Substitutions in a nanobody directed at an ArsR-type domain

A glycine just past the end of a helix exposes its backbone at the binding site of the target, an HTH arsR-type domain-containing protein. The helices nearby present a mixture of nonpolar and charged side chains. The binder is a 123-residue nanobody that meets this surface with its three binding loops, CDR1 to CDR3. All structures here are modeled, and every effect on binding is a prediction drawn from them, not a measurement.

Target sequence: MNTSDALLILSALGHPTRLDAFRLLIRHEPDGLSTGELVDASGLTQSTFSTHLAVMVKAGLVLSEKRGRQQIQRANLDALRGLMIYLAKDCCQGRAELCEPLLAELTCC

Starting binder: DVQLVESGGGLVQPGGSLRLSCAASGFTFLISAMGWFRQAPGKEREFIGAIAAIEGKTFYAISEKGRFTISRDNSKNTLYLQMNSLRPEDTAVYYCAKVRVSGSPDNVTVDYWGQGTLVTVSS

Here is the predicted structure of the unmutated complex.
């Protein structure tokens, strides 16, 4: 993951609607949610929510899949993992004790 | 089976407060928008407000702004209505509903209705 990819993901998450939608999709892995279910969950118009969804898809945070007559949206957990590694990669440069608390918090799940 | 069961209704004095609850089952509460309506005797059912699943974004009817607060607890599949500064004209049957909101409190569709709980505001 390069700086440009990381910035695009961070920019996409920097909105309360998109952040909470992404967290909802994480909770619904691996099945995902239909576009209609996400629109309904947002309380926004379809056109307004679709603009947010497009930002998330372009950033690589959301994977779209046609499943029959529906579009299914899923969280891209590989993109999330890549961002977390990008942010933390310099933490362990000769100072492994700096990363240990972070790793302990993640493995407790 | 979709079930929406309201509770917390009763008799309350003018100026008082009351908290209604709505226990939801039979659908995925976490992704559903939820709403409150009321029906006073001899009147049509009136929209109070709704709360979206994403952000907990709220949509209130203009007339109810400031006295009533809608909240939800996704871990308990429960919707709440906090009513303050109650007046005799707030006497009604209060209904929980599973709704769809499209950007505005004027744009609400009801998918399922609750059974209702009576609130009486009287001296």

Residues are numbered sequentially along each chain, not by an antibody scheme. Each round alters the template, meaning the best design so far.

Round 1 makes G103I in CDR3, where the binder's Gly103 shares a backbone hydrogen bond with that target glycine, Gly43. With this variant, binding is expected to fall far below that of the starting design. No reliable binding geometry emerges. Glycine allows close approach and unusual backbone angles, and a branched isoleucine probably interferes with one or both.

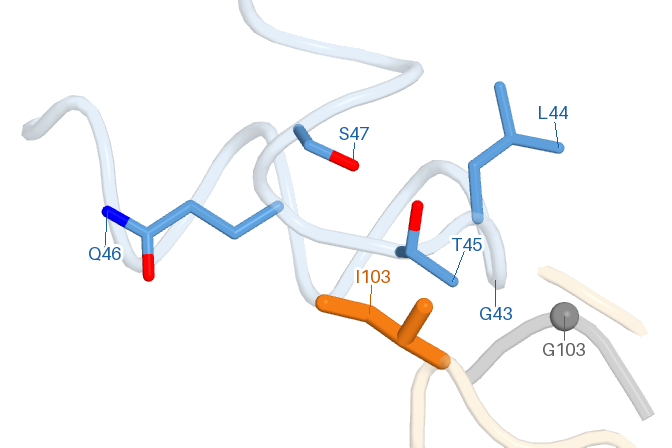
G103I overlaid on the template pose, with the old residue gray, the new one orange and target residues Gly43 to Ser47 blue. In every panel, a dashed line is a polar contact in that particular model; only those that persist from model to model count as bonds in the text.

Round 2 tests R100K+S102N in CDR3. The binder's Arg100 rests against target Asp40, while Ser102 only grazes target Gly43, Leu44 and Thr45. Following these substitutions, the complex is predicted to be more stable, and the variant becomes the template. Lys100 and Asn102 keep the contacts of their predecessors, and binder Val101 between them now meets Gly43. The loop may sit more snugly, but neither substitution can be credited alone.

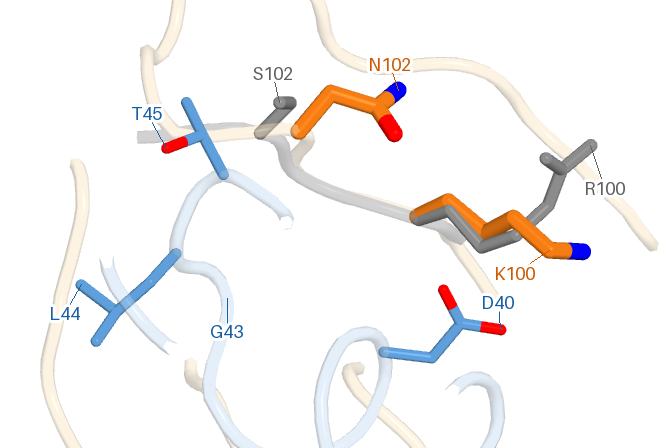
R100K+S102N beside target Asp40, Gly43, Leu44 and Thr45.

Round 3 introduces L30K in CDR1, where the binder's Leu30 lies against target Leu24 and Arg27. Compared with the template, L30K is predicted to reduce affinity sharply. The binder can no longer be placed with confidence, plausibly because lysine brings a positive charge next to a nonpolar leucine and an arginine of like charge.

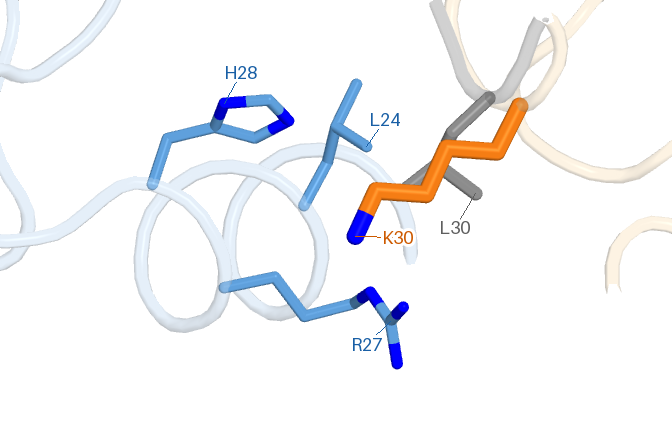
L30K overlaid on the template pose, near target Leu24, Arg27 and His28.

Round 4 makes G103D, replacing the binder glycine whose backbone bonds to target Gly43. In this model, G103D appears to leave the binder much worse at binding the target. No dependable complex results. Aspartate differs greatly from isoleucine yet fares similarly, which suggests that the difficulty lies in having a side chain here at all.

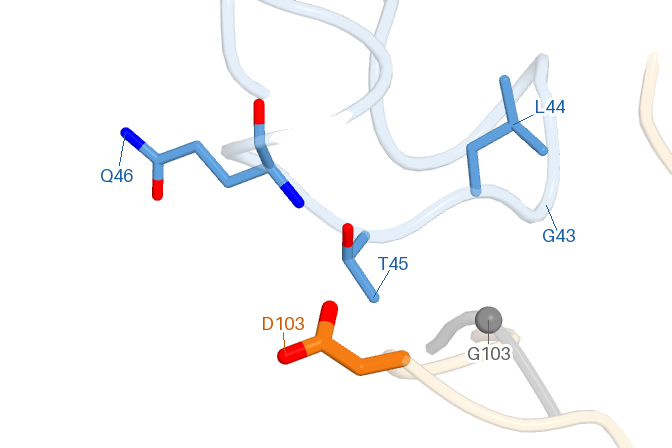
G103D overlaid on the template pose, near target Gly43 to Gln46.

Round 5 tests A53N+G103L. The binder's Ala53, in CDR2, touches target Ala41 and hydrogen bonds with it through the backbone, as binder Gly103 does with target Gly43. Edited this way, the binder is expected to bind far less strongly, and its position on the target becomes uncertain. Given the earlier results, losing the glycine could be explanation enough, so the effect of Asn53 is unknown.

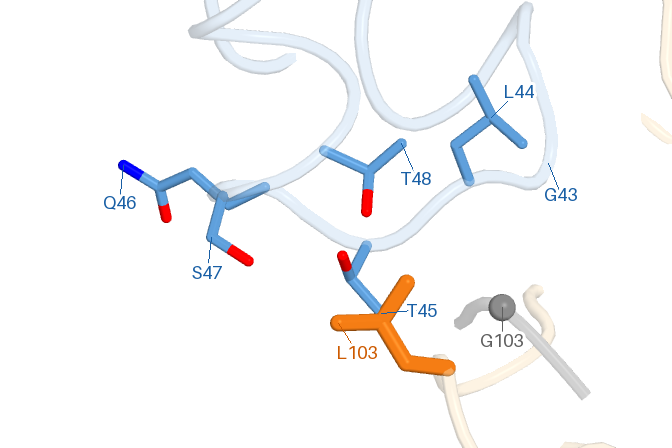
G103L overlaid on the template pose, near target Gly43 to Thr48.

Round 6 makes T28S in CDR1, where the binder's Thr28 only brushes target His28. With serine in place, binding is expected to increase relative to the template, and T28S is carried forward. Ser28 has no persistent contact with the target, so the contacts do not explain the gain.

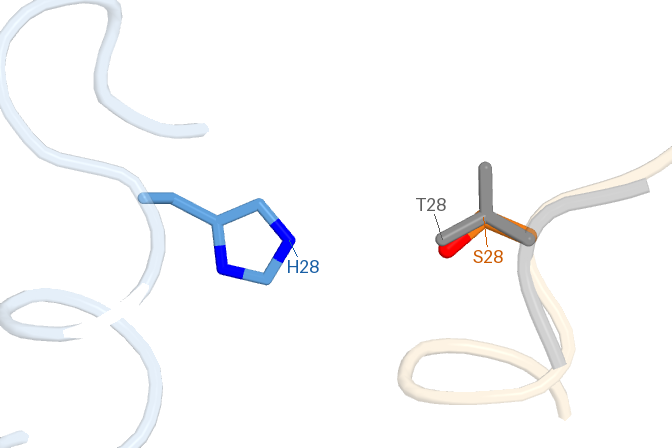
T28S beside target His28.

Round 7 introduces I54V in CDR2. The binder's Ile54 nestles among target Thr17, Ala21, Leu24, Ala41 and Ser42, and its backbone bonds to that of Ala41. Following I54V, the modeled complex is far less stable and has no well-defined arrangement. Valine is only one carbon smaller, so the full reach of isoleucine seems necessary to fill this space between the target's helices.

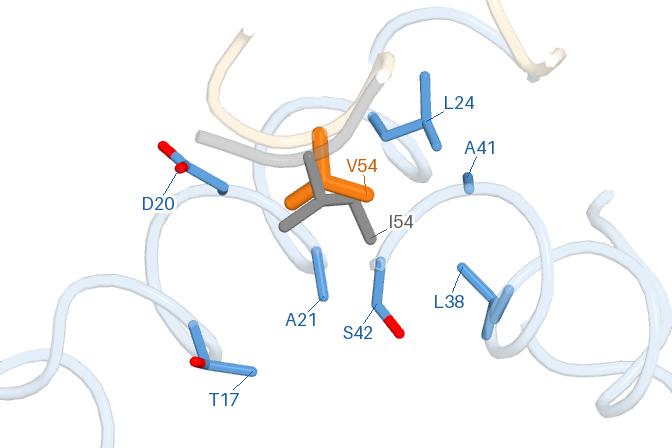
I54V among target Thr17, Ala21, Leu24, Ala41 and Ser42.

Round 8 tests I54H+E55R, changing the same isoleucine and its neighbor. The binder's Glu55 lies against target Pro16 and Thr17 and hydrogen bonds to the side chain and backbone of Thr17, while its own backbone bonds to target Asp20. Against the template, the pair is predicted to reduce affinity greatly. No trustworthy placement is found. Histidine may fit poorly in the largely nonpolar hollow, and arginine cannot accept hydrogen bonds as glutamate does, but their effects cannot be separated.

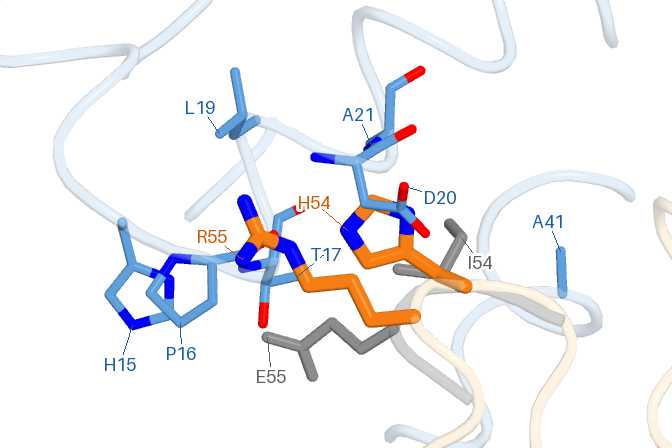
I54H+E55R overlaid on the template pose, near target Pro16, Thr17, Asp20, Ala21 and Ala41.

Round 9 makes L30I+E55Y. In the current template, binder Leu30 contacts target Leu24, Arg27 and His28, and binder Glu55 bonds to target Thr17. In the model, these substitutions appear to make the nanobody a much poorer binder. Its contacts cannot be read reliably. Branching closer to the backbone at position 30, a bulky ring at position 55, or both could be responsible.

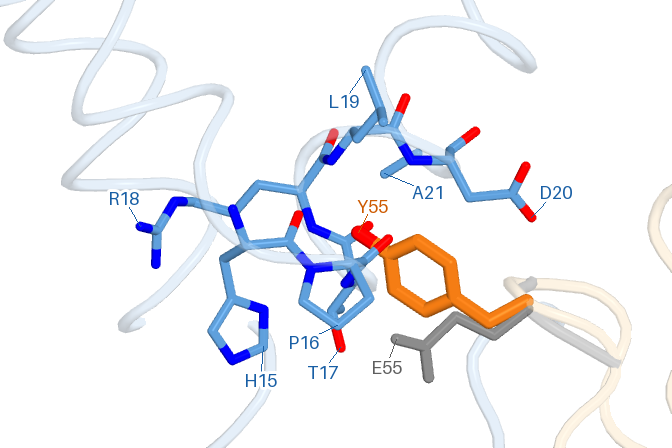
E55Y overlaid on the template pose, near target His15 to Ala21.

Round 10 introduces L30W alone, at the binder leucine that meets target Leu24, Arg27 and His28. With this substitution, the binder is predicted to hold the target much less strongly. It settles into no clear orientation. Tryptophan is hydrophobic but much larger, so this result and L30K together suggest that both size and nonpolar character matter here.

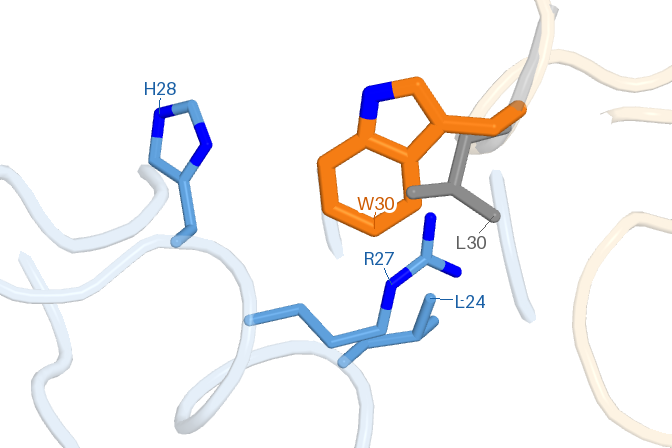
L30W beside target Leu24, Arg27 and His28.

Round 11 makes E55F, removing the binder carboxylate that sits by target Pro16 and bonds to Thr17. For this variant, binding is expected to decrease steeply relative to the template. The model gives no convincing complex. A phenyl ring cannot replace the hydrogen bonds to Thr17, and it may also crowd the beginning of that target helix.

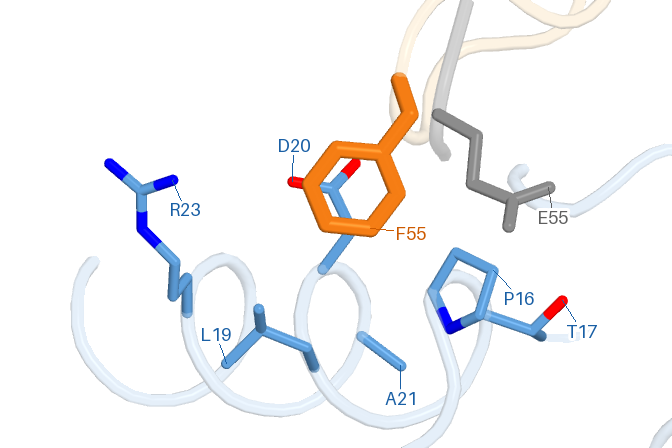
E55F overlaid on the template pose, near target Pro16, Thr17, Asp20 and Arg23.

Round 12 tests F59Y+V101Y. The binder's Phe59 in CDR2 and Val101 in CDR3 both press against target Gly43. After the double substitution, the predicted complex is much less stable, and its geometry is unresolved. Room around Gly43 may be too limited for the added hydroxyl at position 59 or the new ring at position 101, though neither is tested alone.

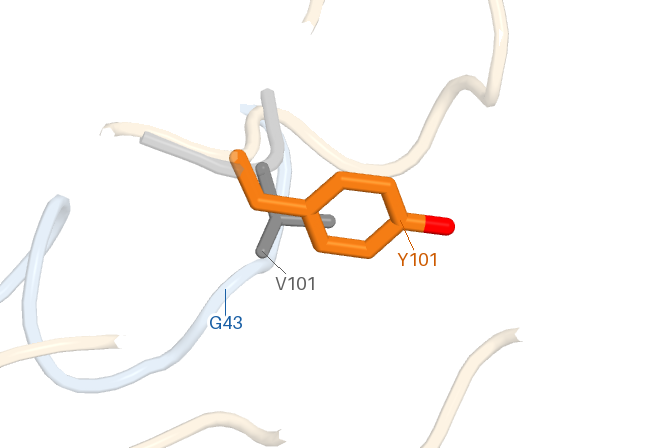
V101Y beside target Gly43.

Round 13 introduces E55Q, at the binder glutamate that engages target Pro16, Thr17 and Asp20. Compared with the template, E55Q is predicted to roughly preserve affinity, and the template keeps Glu55. Gln55 gives up the Thr17 contacts but lies against Pro16 and Asp20, hydrogen bonding to the backbone of the former and the side chain of the latter. Its own backbone bond to Asp20 persists. The negative charge thus seems dispensable when a polar side chain of similar size finds other partners.

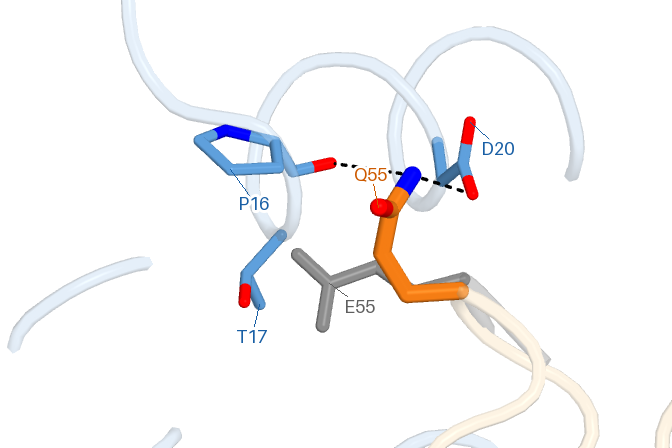
E55Q beside target Pro16, Thr17 and Asp20.

Round 14 makes I31R in CDR1, where the binder's Ile31 sits against target Leu24 and Leu33. In this model, I31R appears to leave the binder far less able to bind. No consistent bound arrangement is obtained. Burying a long, charged side chain against these leucines is probably costly, even with target Glu37 nearby.

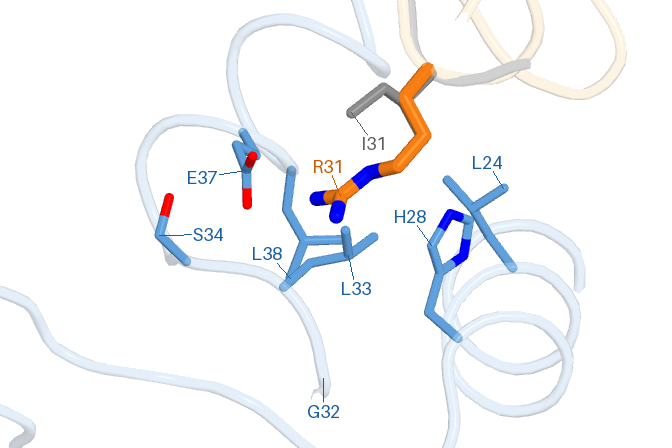
I31R overlaid on the template pose, near target Leu24, His28, Leu33 and Glu37.

Round 15 tests N102W, at a binder asparagine that makes only glancing contact with target Gly43, Leu44 and Thr45. So edited, the binder is expected to bind less strongly. Trp102 skims the same residues and target Asp40 without settling on any, and binder Val101 loses its contact with Gly43. The large ring seems to disturb the loop while adding little packing of its own.

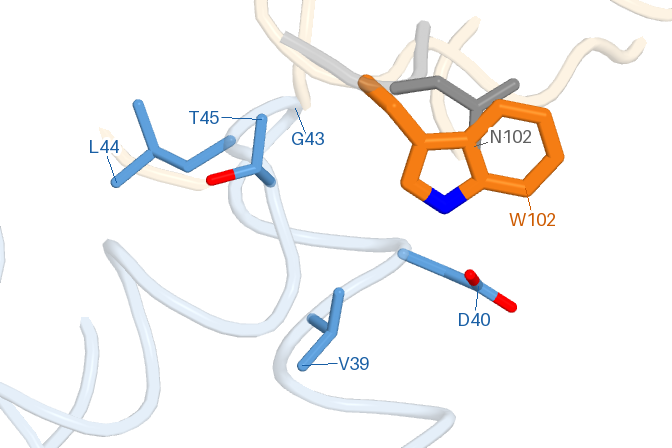
N102W beside target Val39, Asp40 and Gly43 to Thr45.

Round 16 makes N102R, replacing the same lightly engaged asparagine. Once arginine occupies this position, binding is expected to increase, and the variant becomes the template. Arg102 lies against target Val39 and forms a salt bridge with target Asp40. Its flexible chain and positive tip probably account for the gain, reaching partners that serine, asparagine and tryptophan do not firmly engage.

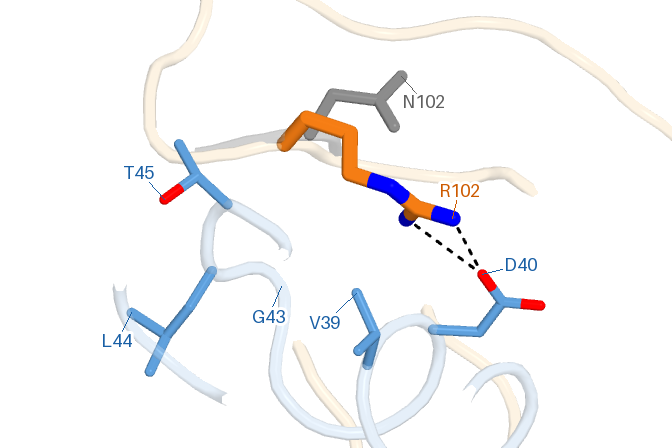
N102R beside target Val39, Asp40 and Gly43 to Thr45.

Round 17 introduces K100R, restoring the starting residue where binder Lys100 rests on target Asp40. Following K100R, the modeled complex is about equally stable, and Lys100 stays. Arg100 makes the same contact, so either long, basic side chain appears to serve. This hints that S102N mattered in round 2, although the surrounding sequence has since changed.

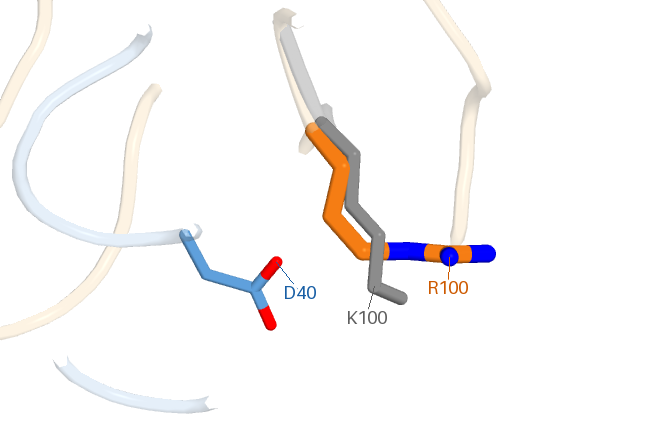
K100R beside target Asp40.

Round 18 tests F59H+G103W. Both binder positions meet target Gly43, Phe59 by packing and Gly103 through its backbone. Relative to the template, the pair is predicted to lower affinity severely. The binding mode is left undetermined. Tryptophan at position 103 is a likely cause, in line with the other replacements of this glycine, and His59 cannot be judged separately.

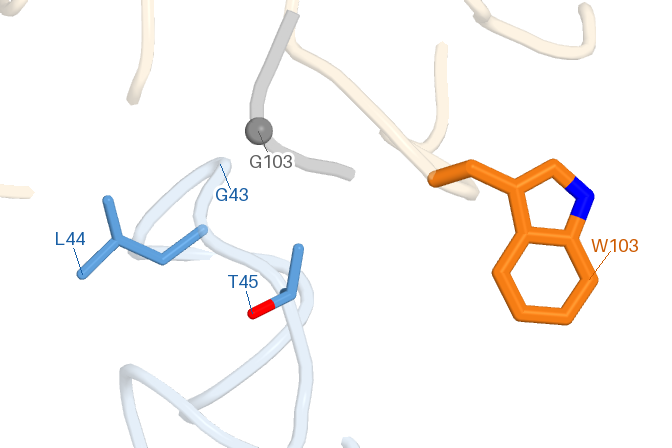
G103W overlaid on the template pose, near target Gly43, Leu44 and Thr45.

Round 19 makes A53F, where the binder's Ala53 fits against target Ala41 and bonds to its backbone. In this model, A53F appears to leave binding much weaker. Phe53 keeps the backbone bond but lies against target Leu24 instead, while binder Ala52 gains contact with target Ser42 and binder Ile54 with target Asp20. However, binder Glu55 loses its bond to the target's Thr17 backbone, and binder Val101 parts from target Gly43. The ring probably shifts the binder, trading well-fitted contacts for less useful ones.

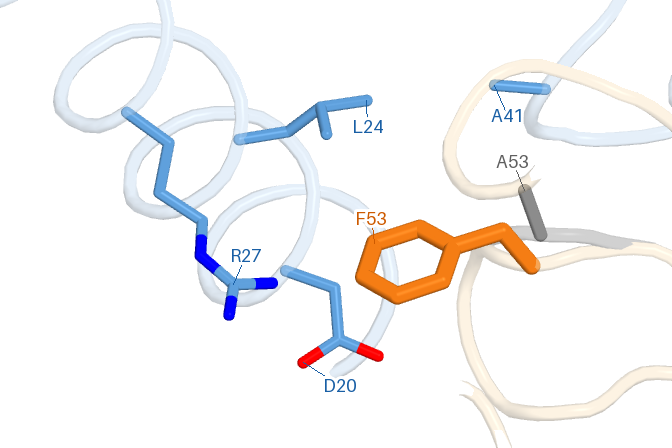
A53F beside target Asp20, Leu24, Arg27 and Ala41.

The best design overall is the variant from round 16, which differs from the start by T28S+R100K+S102R. It is predicted to bind far better than the starting design, and its interface is modeled with confidence.

Final binder: DVQLVESGGGLVQPGGSLRLSCAASGFSFLISAMGWFRQAPGKEREFIGAIAAIEGKTFYAISEKGRFTISRDNSKNTLYLQMNSLRPEDTAVYYCAKVKVRGSPDNVTVDYWGQGTLVTVSS

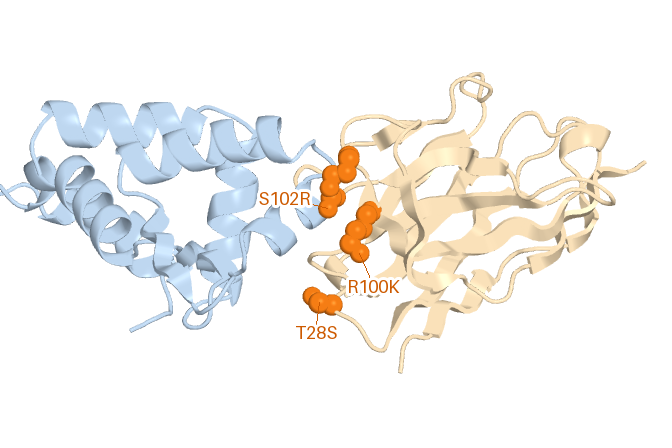
The whole final complex, with the target pale blue, the binder pale orange and the side chains that differ from the start as orange spheres.

The predictions favor a binder whose backbone pairs closely with the target's, through Ala53 and Ile54 at target Ala41 and through Gly103 at target Gly43. That fit appears to call for a small residue at position 53 and glycine at 103. Binder Phe59 and Val101 also border Gly43, though their individual requirements remain untested. Around target Leu24, medium-sized aliphatic side chains are preferred, with leucine at binder position 30 and isoleucine at 31 and 54.

At the polar edges, the predictions favor glutamate or glutamine at binder position 55 to hydrogen bond near target Pro16, Thr17 and Asp20. Target Asp40 is best met by arginine at 102, with lysine or arginine at 100. Serine at binder position 28 is preferred to threonine, for no evident structural reason. The models argue against positive charge at 30 or 31, aromatic bulk at 30, 53, 55 or 102, shortening Ile54, and adding a side chain at 103.